The target is a prophage antirepressor-like protein from the Rhizobium/Agrobacterium group.

Target sequence: MKLLATRTMTIDAHDEDVPVIRLRFVMKPDGSSYFLTSDVGKFLELNNTDTNDCLEILEHWGVPFVQETVTDRGKVIGPVGLITEPDYRKLAVRAADHRASL

Starting nanobody, numbered sequentially along the chain: QVQLQESGGGLVQAGGSLRLSCAASERLSGIYTIGWFRQAPGREREFLAQINFVRRRTYYAESVKDRTTISRDNAKNTVYLEMNNLNADDTGIYFCAAVLLLGLSARGLEPYWGQGTQVTVSS

Modelled complex:
């Protein structure tokens, strides 16, 4: 059974117009962690508007991901795209290079 | 893992302007957002402005938006805060803070803070 954890991120701002970013995690029993590809895709602004996910760009850029069914507070969710922390870092670097080339 | 160095503080006359710099040890393309904050003695830290490099947007606190501009120079890895029409209530220590794209982990994201620069507004 997979446990879903959620974290949010802001710079310590009190202005209601500053967005709060949701980043969901899957923690496996061995202690390894994965991000949901839809959340990191939103964070990096890579999501396809039709799918609300970045799986096509992950495939195009050769960044590994998996698709699994996860459980959130007893509710089965899935399949969802999952990416490891190291592969997220590869994605973030590639996305930064892509933005710089525009 | 990023160092932020604020500069440009000092003594400024009321009605004058300030231009603060936040120099980052990392390229701005690796940074998600940089924000400016200030703290007067005995008061809580106050948000002023934020620039988001991924969303390519700026955000301002309502109390200062009419006289404040945040900007960047990518070649210098530097973000600037300009504020006009200063008054005594603008006196305080001004800080920048950054959230890095590569700083994301299962433990979350933690901002990196600069040391701060003192701004003193005289009458």
């Amino acid at each position: 059974m997979k446990l879903l954890a959620t974290r949010t991120m802001t710079i310590d701002a009190h202005d209601e117009d500053v967005p709060v970013i949701r980043l969901r995690f899957v923690m496996k029993p061995d202690g390894s962690s994965y991000f949901l590809t839809s959340d990191v895709g939103k964070f990096l602004e890579l999501n396809n508007t039709d799918t609300n996910d970045c799986l096509e760009i992950l495939e195009h850029w050769g960044v590994p991901f998996v698709q699994e069914t996860v459980t959130d507070r007893g509710k089965v969710i899935g399949p969802v795209g999952l990416i490891t922390e190291p592969d997220y870092r590869k994605l973030a670097v590639r996305a930064a290079d892509h933005r710089a080339s525009l | 893992q990023v160092q932020l160095q604020e500069s440009g503080g000092g003594l400024v006359q009321a009605g004058g302007s300030l231009r603060l710099s936040c120099a980052a040890s990392e390229r701005l393309s690796g940074i998600y957002t940089i924000g400016w904050f200030r703290q007067a003695p005995g008061r809580e830290r106050e948000f002023l402005a934020q620039i988001n490099f991924v969303r390519r947007r700026t955000y301002y606190a309502e109390s200062v938006k009419d006289r404040t501009t945040i900007s960047r120079d990518n070649a210098k890895n530097t973000v600037y805060l300009e504020m006009n029409n200063l008054n005594a209530d603008d006196t305080g220590i001004y800080f920048c803070a950054a959230v890095l794209l590569l700083g994301l982990s299962a433990r979350g994201l933690e901002p990196y803070w600069g040391q701060g620069t003192q701004v003193t507004v005289s009458s």

Every structure and every change in binding described here is predicted, not measured.

## Y32W, V99Y and L101V

What happens when Y32W, V99Y and L101V resize three binder side chains? Tyr32 and Leu101 rest against target Phe43, Leu101's backbone hydrogen-bonds to target Tyr88, and Val99 meets target Ile11.

The variant scores far below the starting design, with no reliable binding pose. The larger rings may crowd this hydrophobic surface, but no single substitution can be blamed.

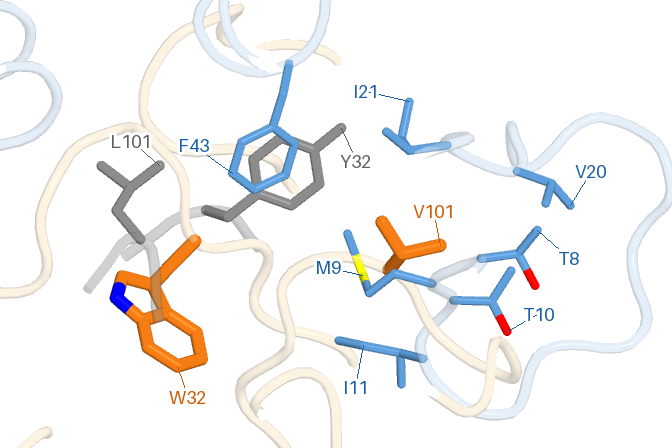
L101V and Y32W overlaid on the starting pose near target Ile11 and Phe43, with old side chains gray, new ones orange and target residues blue. Dashes in these pictures mark polar contacts in a single prediction; the discussion ignores those that don't recur across predictions.

## Q50V and F53Y

How does the binder's CDR2 loop take Q50V and F53Y? Gln50 only grazes target Ile11 and Val18, and Phe53 just reaches target Arg99.

Predicted affinity is much lower, and the nanobody finds no convincing placement. Such light original contacts do not explain the drop.

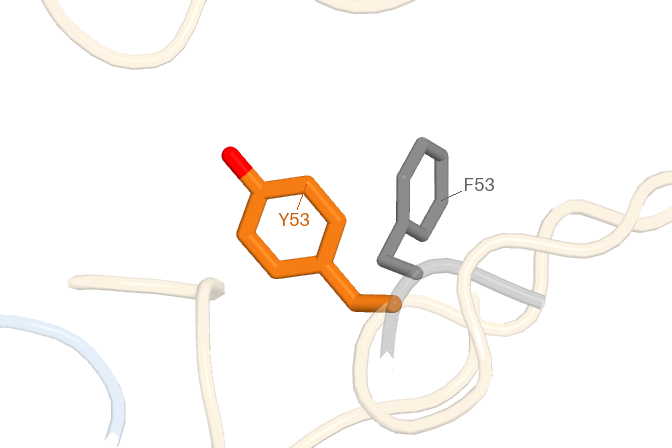
F53Y on the binder, with no target residue close enough to draw.

## Y32M and L104R

Can the binder use Y32M with L104R? Tyr32 lies against target Phe43, while Leu104 nestles among target Leu23, Phe35 and Tyr88.

The calculation strongly disfavors the pair and yields no dependable complex. Burying arginine's charge among those greasy side chains is probably costly, though losing the tyrosine may matter too.

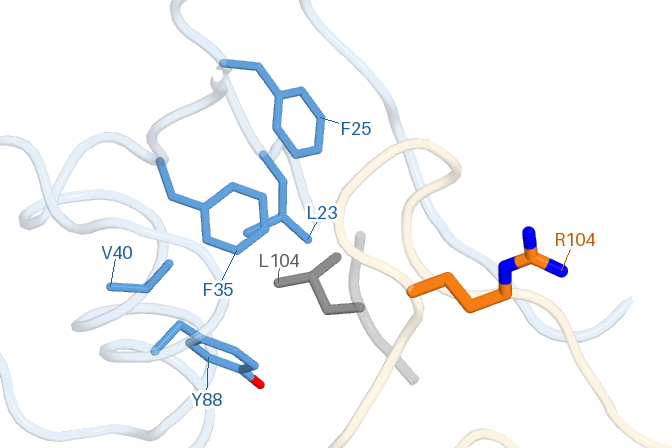
L104R overlaid on the starting pose, among target Leu23, Phe35 and Tyr88.

## Y32K and V99A

What about Y32K and V99A, which replace the binder's ring on target Phe43 with a charged chain and trim the valine on target Ile11?

Together they are predicted to weaken binding greatly, and the pose becomes uncertain. Both plausibly strip away hydrophobic packing.

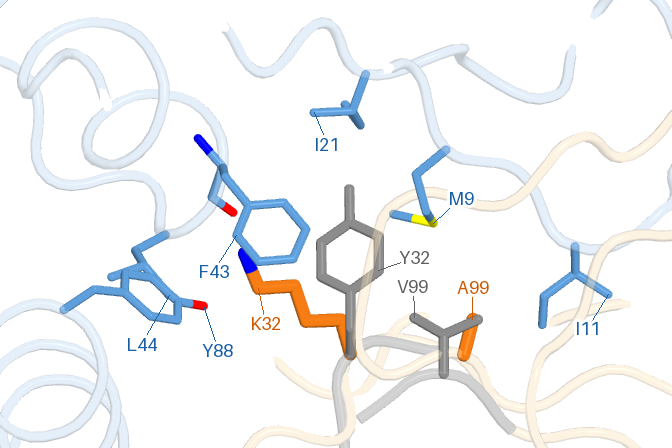
Y32K and V99A overlaid on the starting pose, near target Ile11, Ile21 and Phe43.

## T33L and P111Y

Is there room for T33L and P111Y? Binder Thr33 touches target Ile11, whereas Pro111 has no consistent partner.

This variant scores above the start and becomes the current lead. Leu33 keeps the Ile11 contact and Tyr111 brushes target Thr10 and Ile11, while binder Val99 loosens there. Extra nonpolar surface around Ile11 may be the benefit, from either substitution.

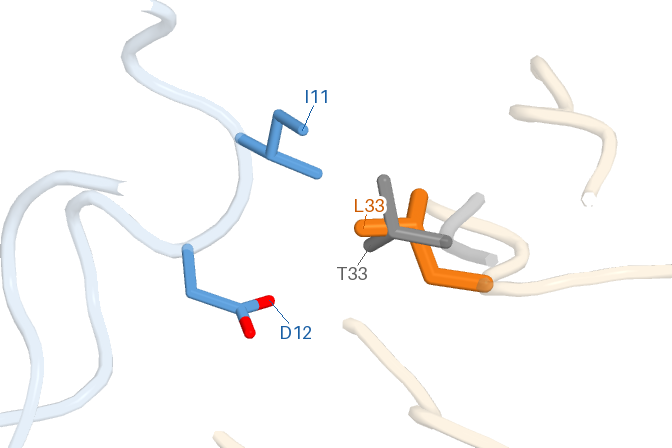
T33L beside target Ile11 and Asp12.

## Y32L and A106E

How do Y32L and A106E fare on this background? Binder Tyr32 now contacts target Ile11 and Phe43. Ala106 sits against target Phe25, its backbone hydrogen-bonded to target Arg7 and Glu85.

They are expected to hurt badly, and no trustworthy pose emerges. Glutamate may fit poorly beside Phe25 and the like-charged Glu85, but its effect cannot be separated from the loss of Tyr32.

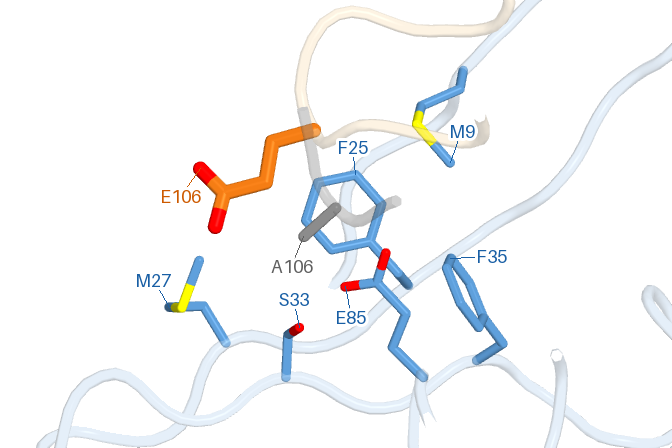
A106E near target Phe25, Phe35 and Glu85.

## L101Y and S105H

What do L101Y and S105H bring to CDR3? Binder Leu101 makes a backbone hydrogen bond to target Tyr88, and Ser105 skims target Leu23, Phe35 and Glu85.

Predicted affinity is lower than the current lead's. Tyr101 keeps the backbone bond, meets target Leu44 and Ala96, and hydrogen-bonds to target Arg99. His105 bonds to target Glu85 and Arg89, while binder Tyr32 leaves target Ile11. The new polar contacts may not repay the cost of shedding water.

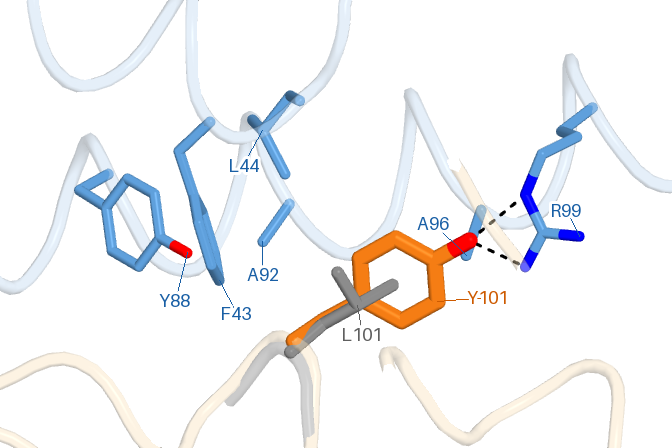
L101Y among target Leu44, Tyr88, Ala96 and Arg99.

## Y32P and R55G

What follows from Y32P and R55G? The binder's Tyr32 covers target Ile11 and Phe43, and its Arg55 forms a salt bridge with target Glu45.

The variant scores far below the current lead and has no settled pose. Proline restricts a backbone and glycine loosens it, so altered loop shapes could compound the loss of both side chains.

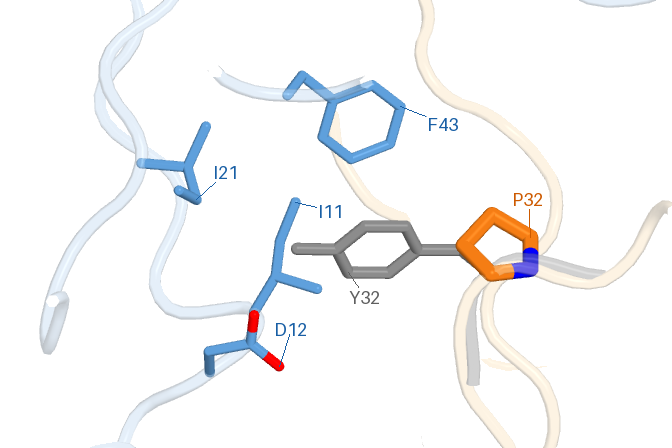
Y32P overlaid on the earlier design's pose, near target Ile11, Ile21 and Phe43.

## R27L, R55N and Y111W

Does the interface suit R27L, R55N and Y111W? Binder Arg27 grazes target Asp97, Arg55 pairs with target Glu45, and Tyr111 lightly touches target Thr10 and Ile11.

The combination is disfavored by the calculation. Trp111 settles against Ile11, but Leu27 has no stable contact and Asn55 touches Glu45 without a salt bridge. Removing positive charges near acidic residues is a plausible cost.

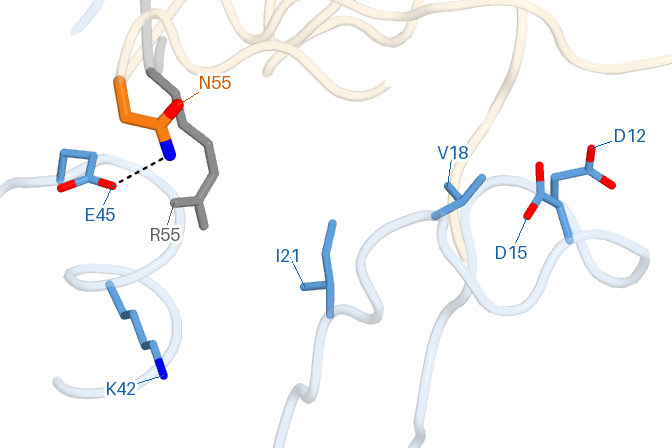
R55N near target Asp15, Val18 and Glu45.

## V99I

Does one extra carbon matter? V99I lengthens a binder valine that now only just reaches target Ile11.

The substitution is predicted to strengthen binding and is carried forward. Ile99 packs against Ile11 as binder Leu33 lets go of it, and binder Ser29 and Leu101 gain contacts with target Ala96 and Leu44, respectively. Isoleucine probably fills a small gap while keeping valine's branched shape.

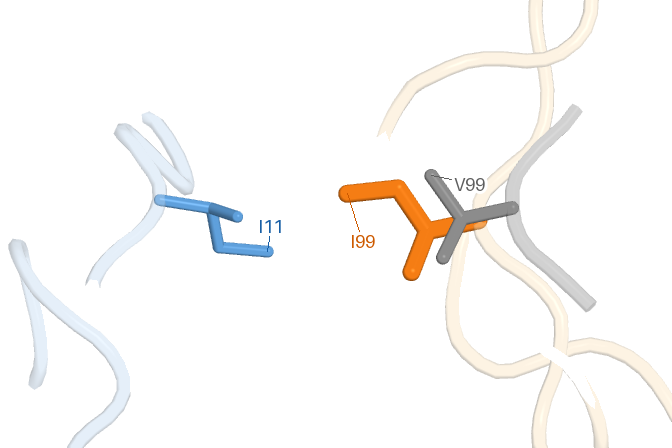
V99I next to target Ile11.

## L102G and E110Y

Where do L102G and E110Y take the design? Binder Leu102 leans on target Arg89, and Glu110 makes no lasting contact.

Predicted affinity is higher, making this the current lead. Gly102 merely brushes target Tyr88 and Ala92, and Tyr110 finds no steady partner. Elsewhere contacts shuffle, with binder Leu33 replacing Ile99 on target Ile11. The contacts offer no clear explanation, though dropping a negative charge might suit this acidic site.

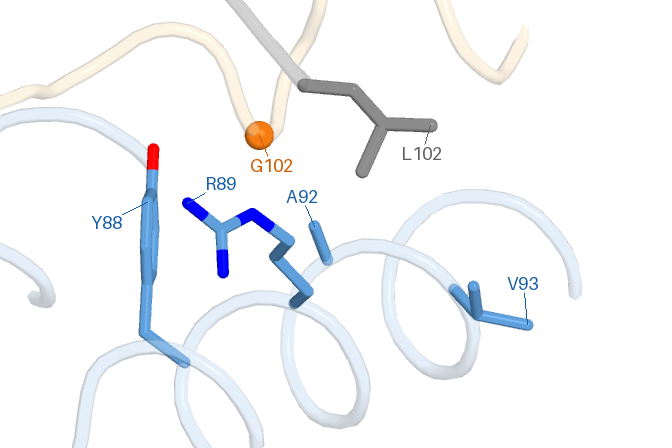
L102G beside target Tyr88, Arg89, Ala92 and Val93.

## L33N, Y59P and G102L

What if L33N and Y59P accompany the reversal G102L? Binder Leu33 touches target Ile11, Tyr59 lies on target His14 and Asp15 and hydrogen-bonds to the latter, and Gly102 skims target Tyr88 and Ala92.

The set scores above the current lead and replaces it. Asn33 grazes target Ala13, Pro59 rests on Asp15, and Leu102 contacts target Arg89 and Val93. Binder Tyr32 gains target Ile21, binder Phe37 gains His14, and binder Gln50 bonds to Ala13's backbone. A closer fit to this target loop may outweigh contacts lost at target Ala96 and Asp97, but no substitution earns the credit alone.

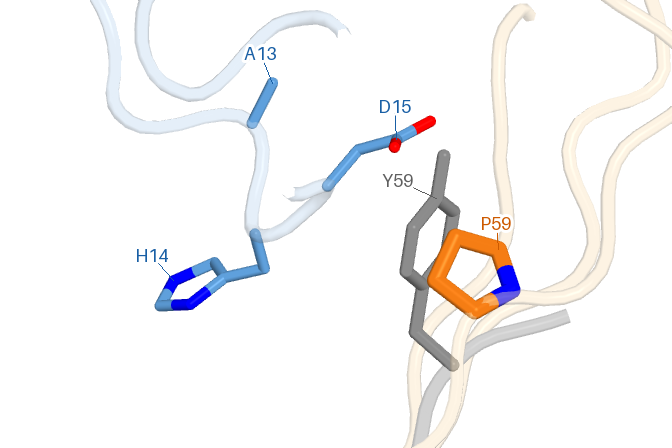
Y59P alongside target Ala13, His14 and Asp15.

## P59R

How does a positive charge do beside that acidic loop? P59R replaces the binder proline resting on target Asp15.

It is predicted to weaken binding sharply. Arg59 forms a salt bridge with target Glu16, but binder Arg57 loses its bridge to Asp15 and binder Ile99 comes off target Ile11. The new pairing appears to disrupt a more valuable arrangement.

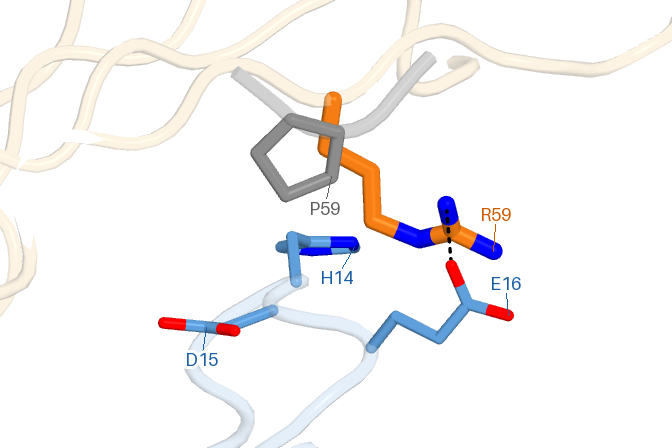
P59R near target His14, Asp15 and Glu16.

## P59Y, G103S and Y111P

What comes of combining G103S with the reversals P59Y and Y111P? Binder Pro59 touches target Asp15, and Gly103 has no regular partner. Tyr111 now lies against target Ile11 and His14 and hydrogen-bonds to the backbone of target Asp12.

The calculation heavily disfavors this variant. The pose shifts, Tyr59 only grazes target Val18, and neither Ser103 nor Pro111 holds a contact. Binder Phe37 and Gln50 also lose interactions with the target loop, suggesting that these contacts support one another.

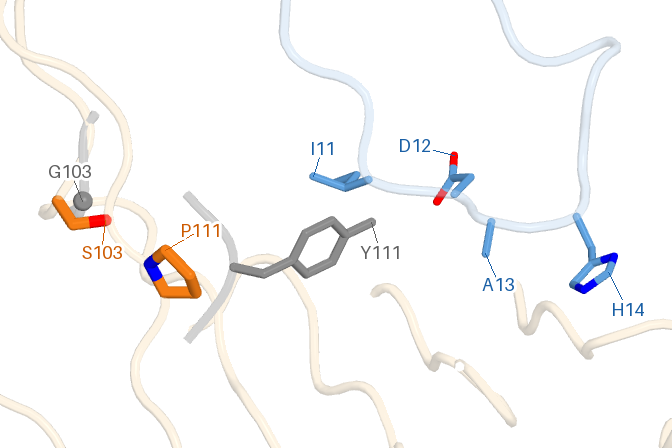
Y111P and G103S, with target Ile11, Asp12, Ala13 and His14.

## I99F

Can an aromatic ring serve at binder position 99? I99F enlarges the isoleucine lying against target Ile11.

Predicted affinity is far lower. Phe99 reaches both Ile11 and target Phe43, but binder Leu109 loses Phe43, binder Tyr111 loses Ile11, and binder Arg57 stops packing against target Asp15. The ring seems to crowd out its neighbors.

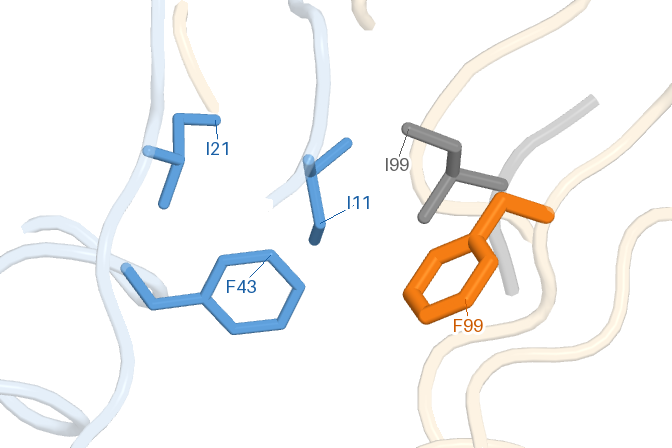
I99F among target Ile11, Ile21 and Phe43.

## Y32P alone

What does Y32P do by itself? In the current lead, Tyr32 sits against target Ile21 and Phe43.

It is expected to hurt severely, leaving no credible pose. Every variant that replaces Tyr32 shares this fate, which suggests that its fit matters, although only proline is tested alone and it may also distort the loop.

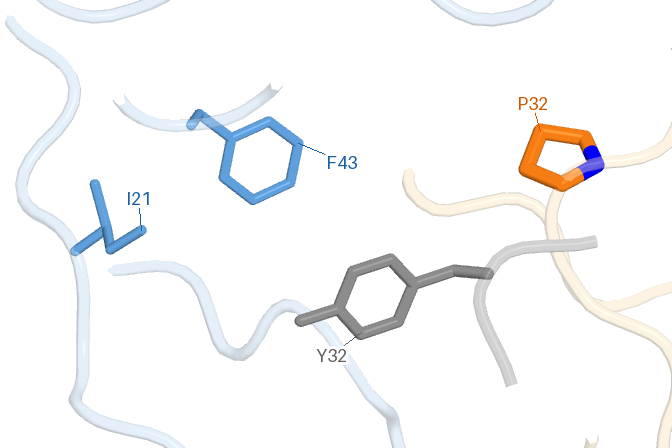
Y32P beside target Ile21 and Phe43.

## What the predictions favor

The best design is the variant produced by L33N, Y59P and G102L. It scores far above the start, has a confidently modelled interface, and carries the net substitutions T33N, Y59P, V99I, E110Y and P111Y.

Final sequence: QVQLQESGGGLVQAGGSLRLSCAASERLSGIYNIGWFRQAPGREREFLAQINFVRRRTPYAESVKDRTTISRDNAKNTVYLEMNNLNADDTGIYFCAAILLLGLSARGLYYYWGQGTQVTVSS

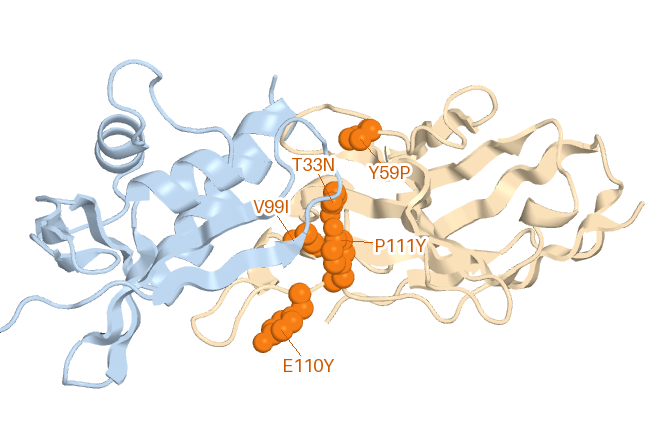
The final complex, with the target pale blue, the binder pale orange and side chains that differ from the start as orange spheres.

The predictions favor a closely fitted hydrophobic center. On the binder, that means Tyr32 against target Ile21 and Phe43, a medium branched residue such as Ile99 on target Ile11, and Leu101 and Leu109 on Phe43. Binder Leu104 fills the patch around target Leu23, Phe35 and Tyr88, and the small Ala106 fits against target Phe25.

Around that center, they favor a grip on the target's acidic loops. Binder Arg55 and Arg57 supply salt bridges to target Asp15, Asp17 and Glu45, with binder Pro59 alongside. The binder's Phe37, Phe47 and Tyr111 meet target His14, while its Gln50 and Tyr111 hydrogen-bond to the target backbone.

The clearest things to avoid are proline at binder position 32, arginine at 59 and phenylalanine at 99. Other Tyr32 replacements, charges at 104 or 106, and loss of Gln50, Arg55 or Tyr111 are disfavored too, though only tested in combinations. In these predictions, a new contact has to be weighed against the contacts it displaces.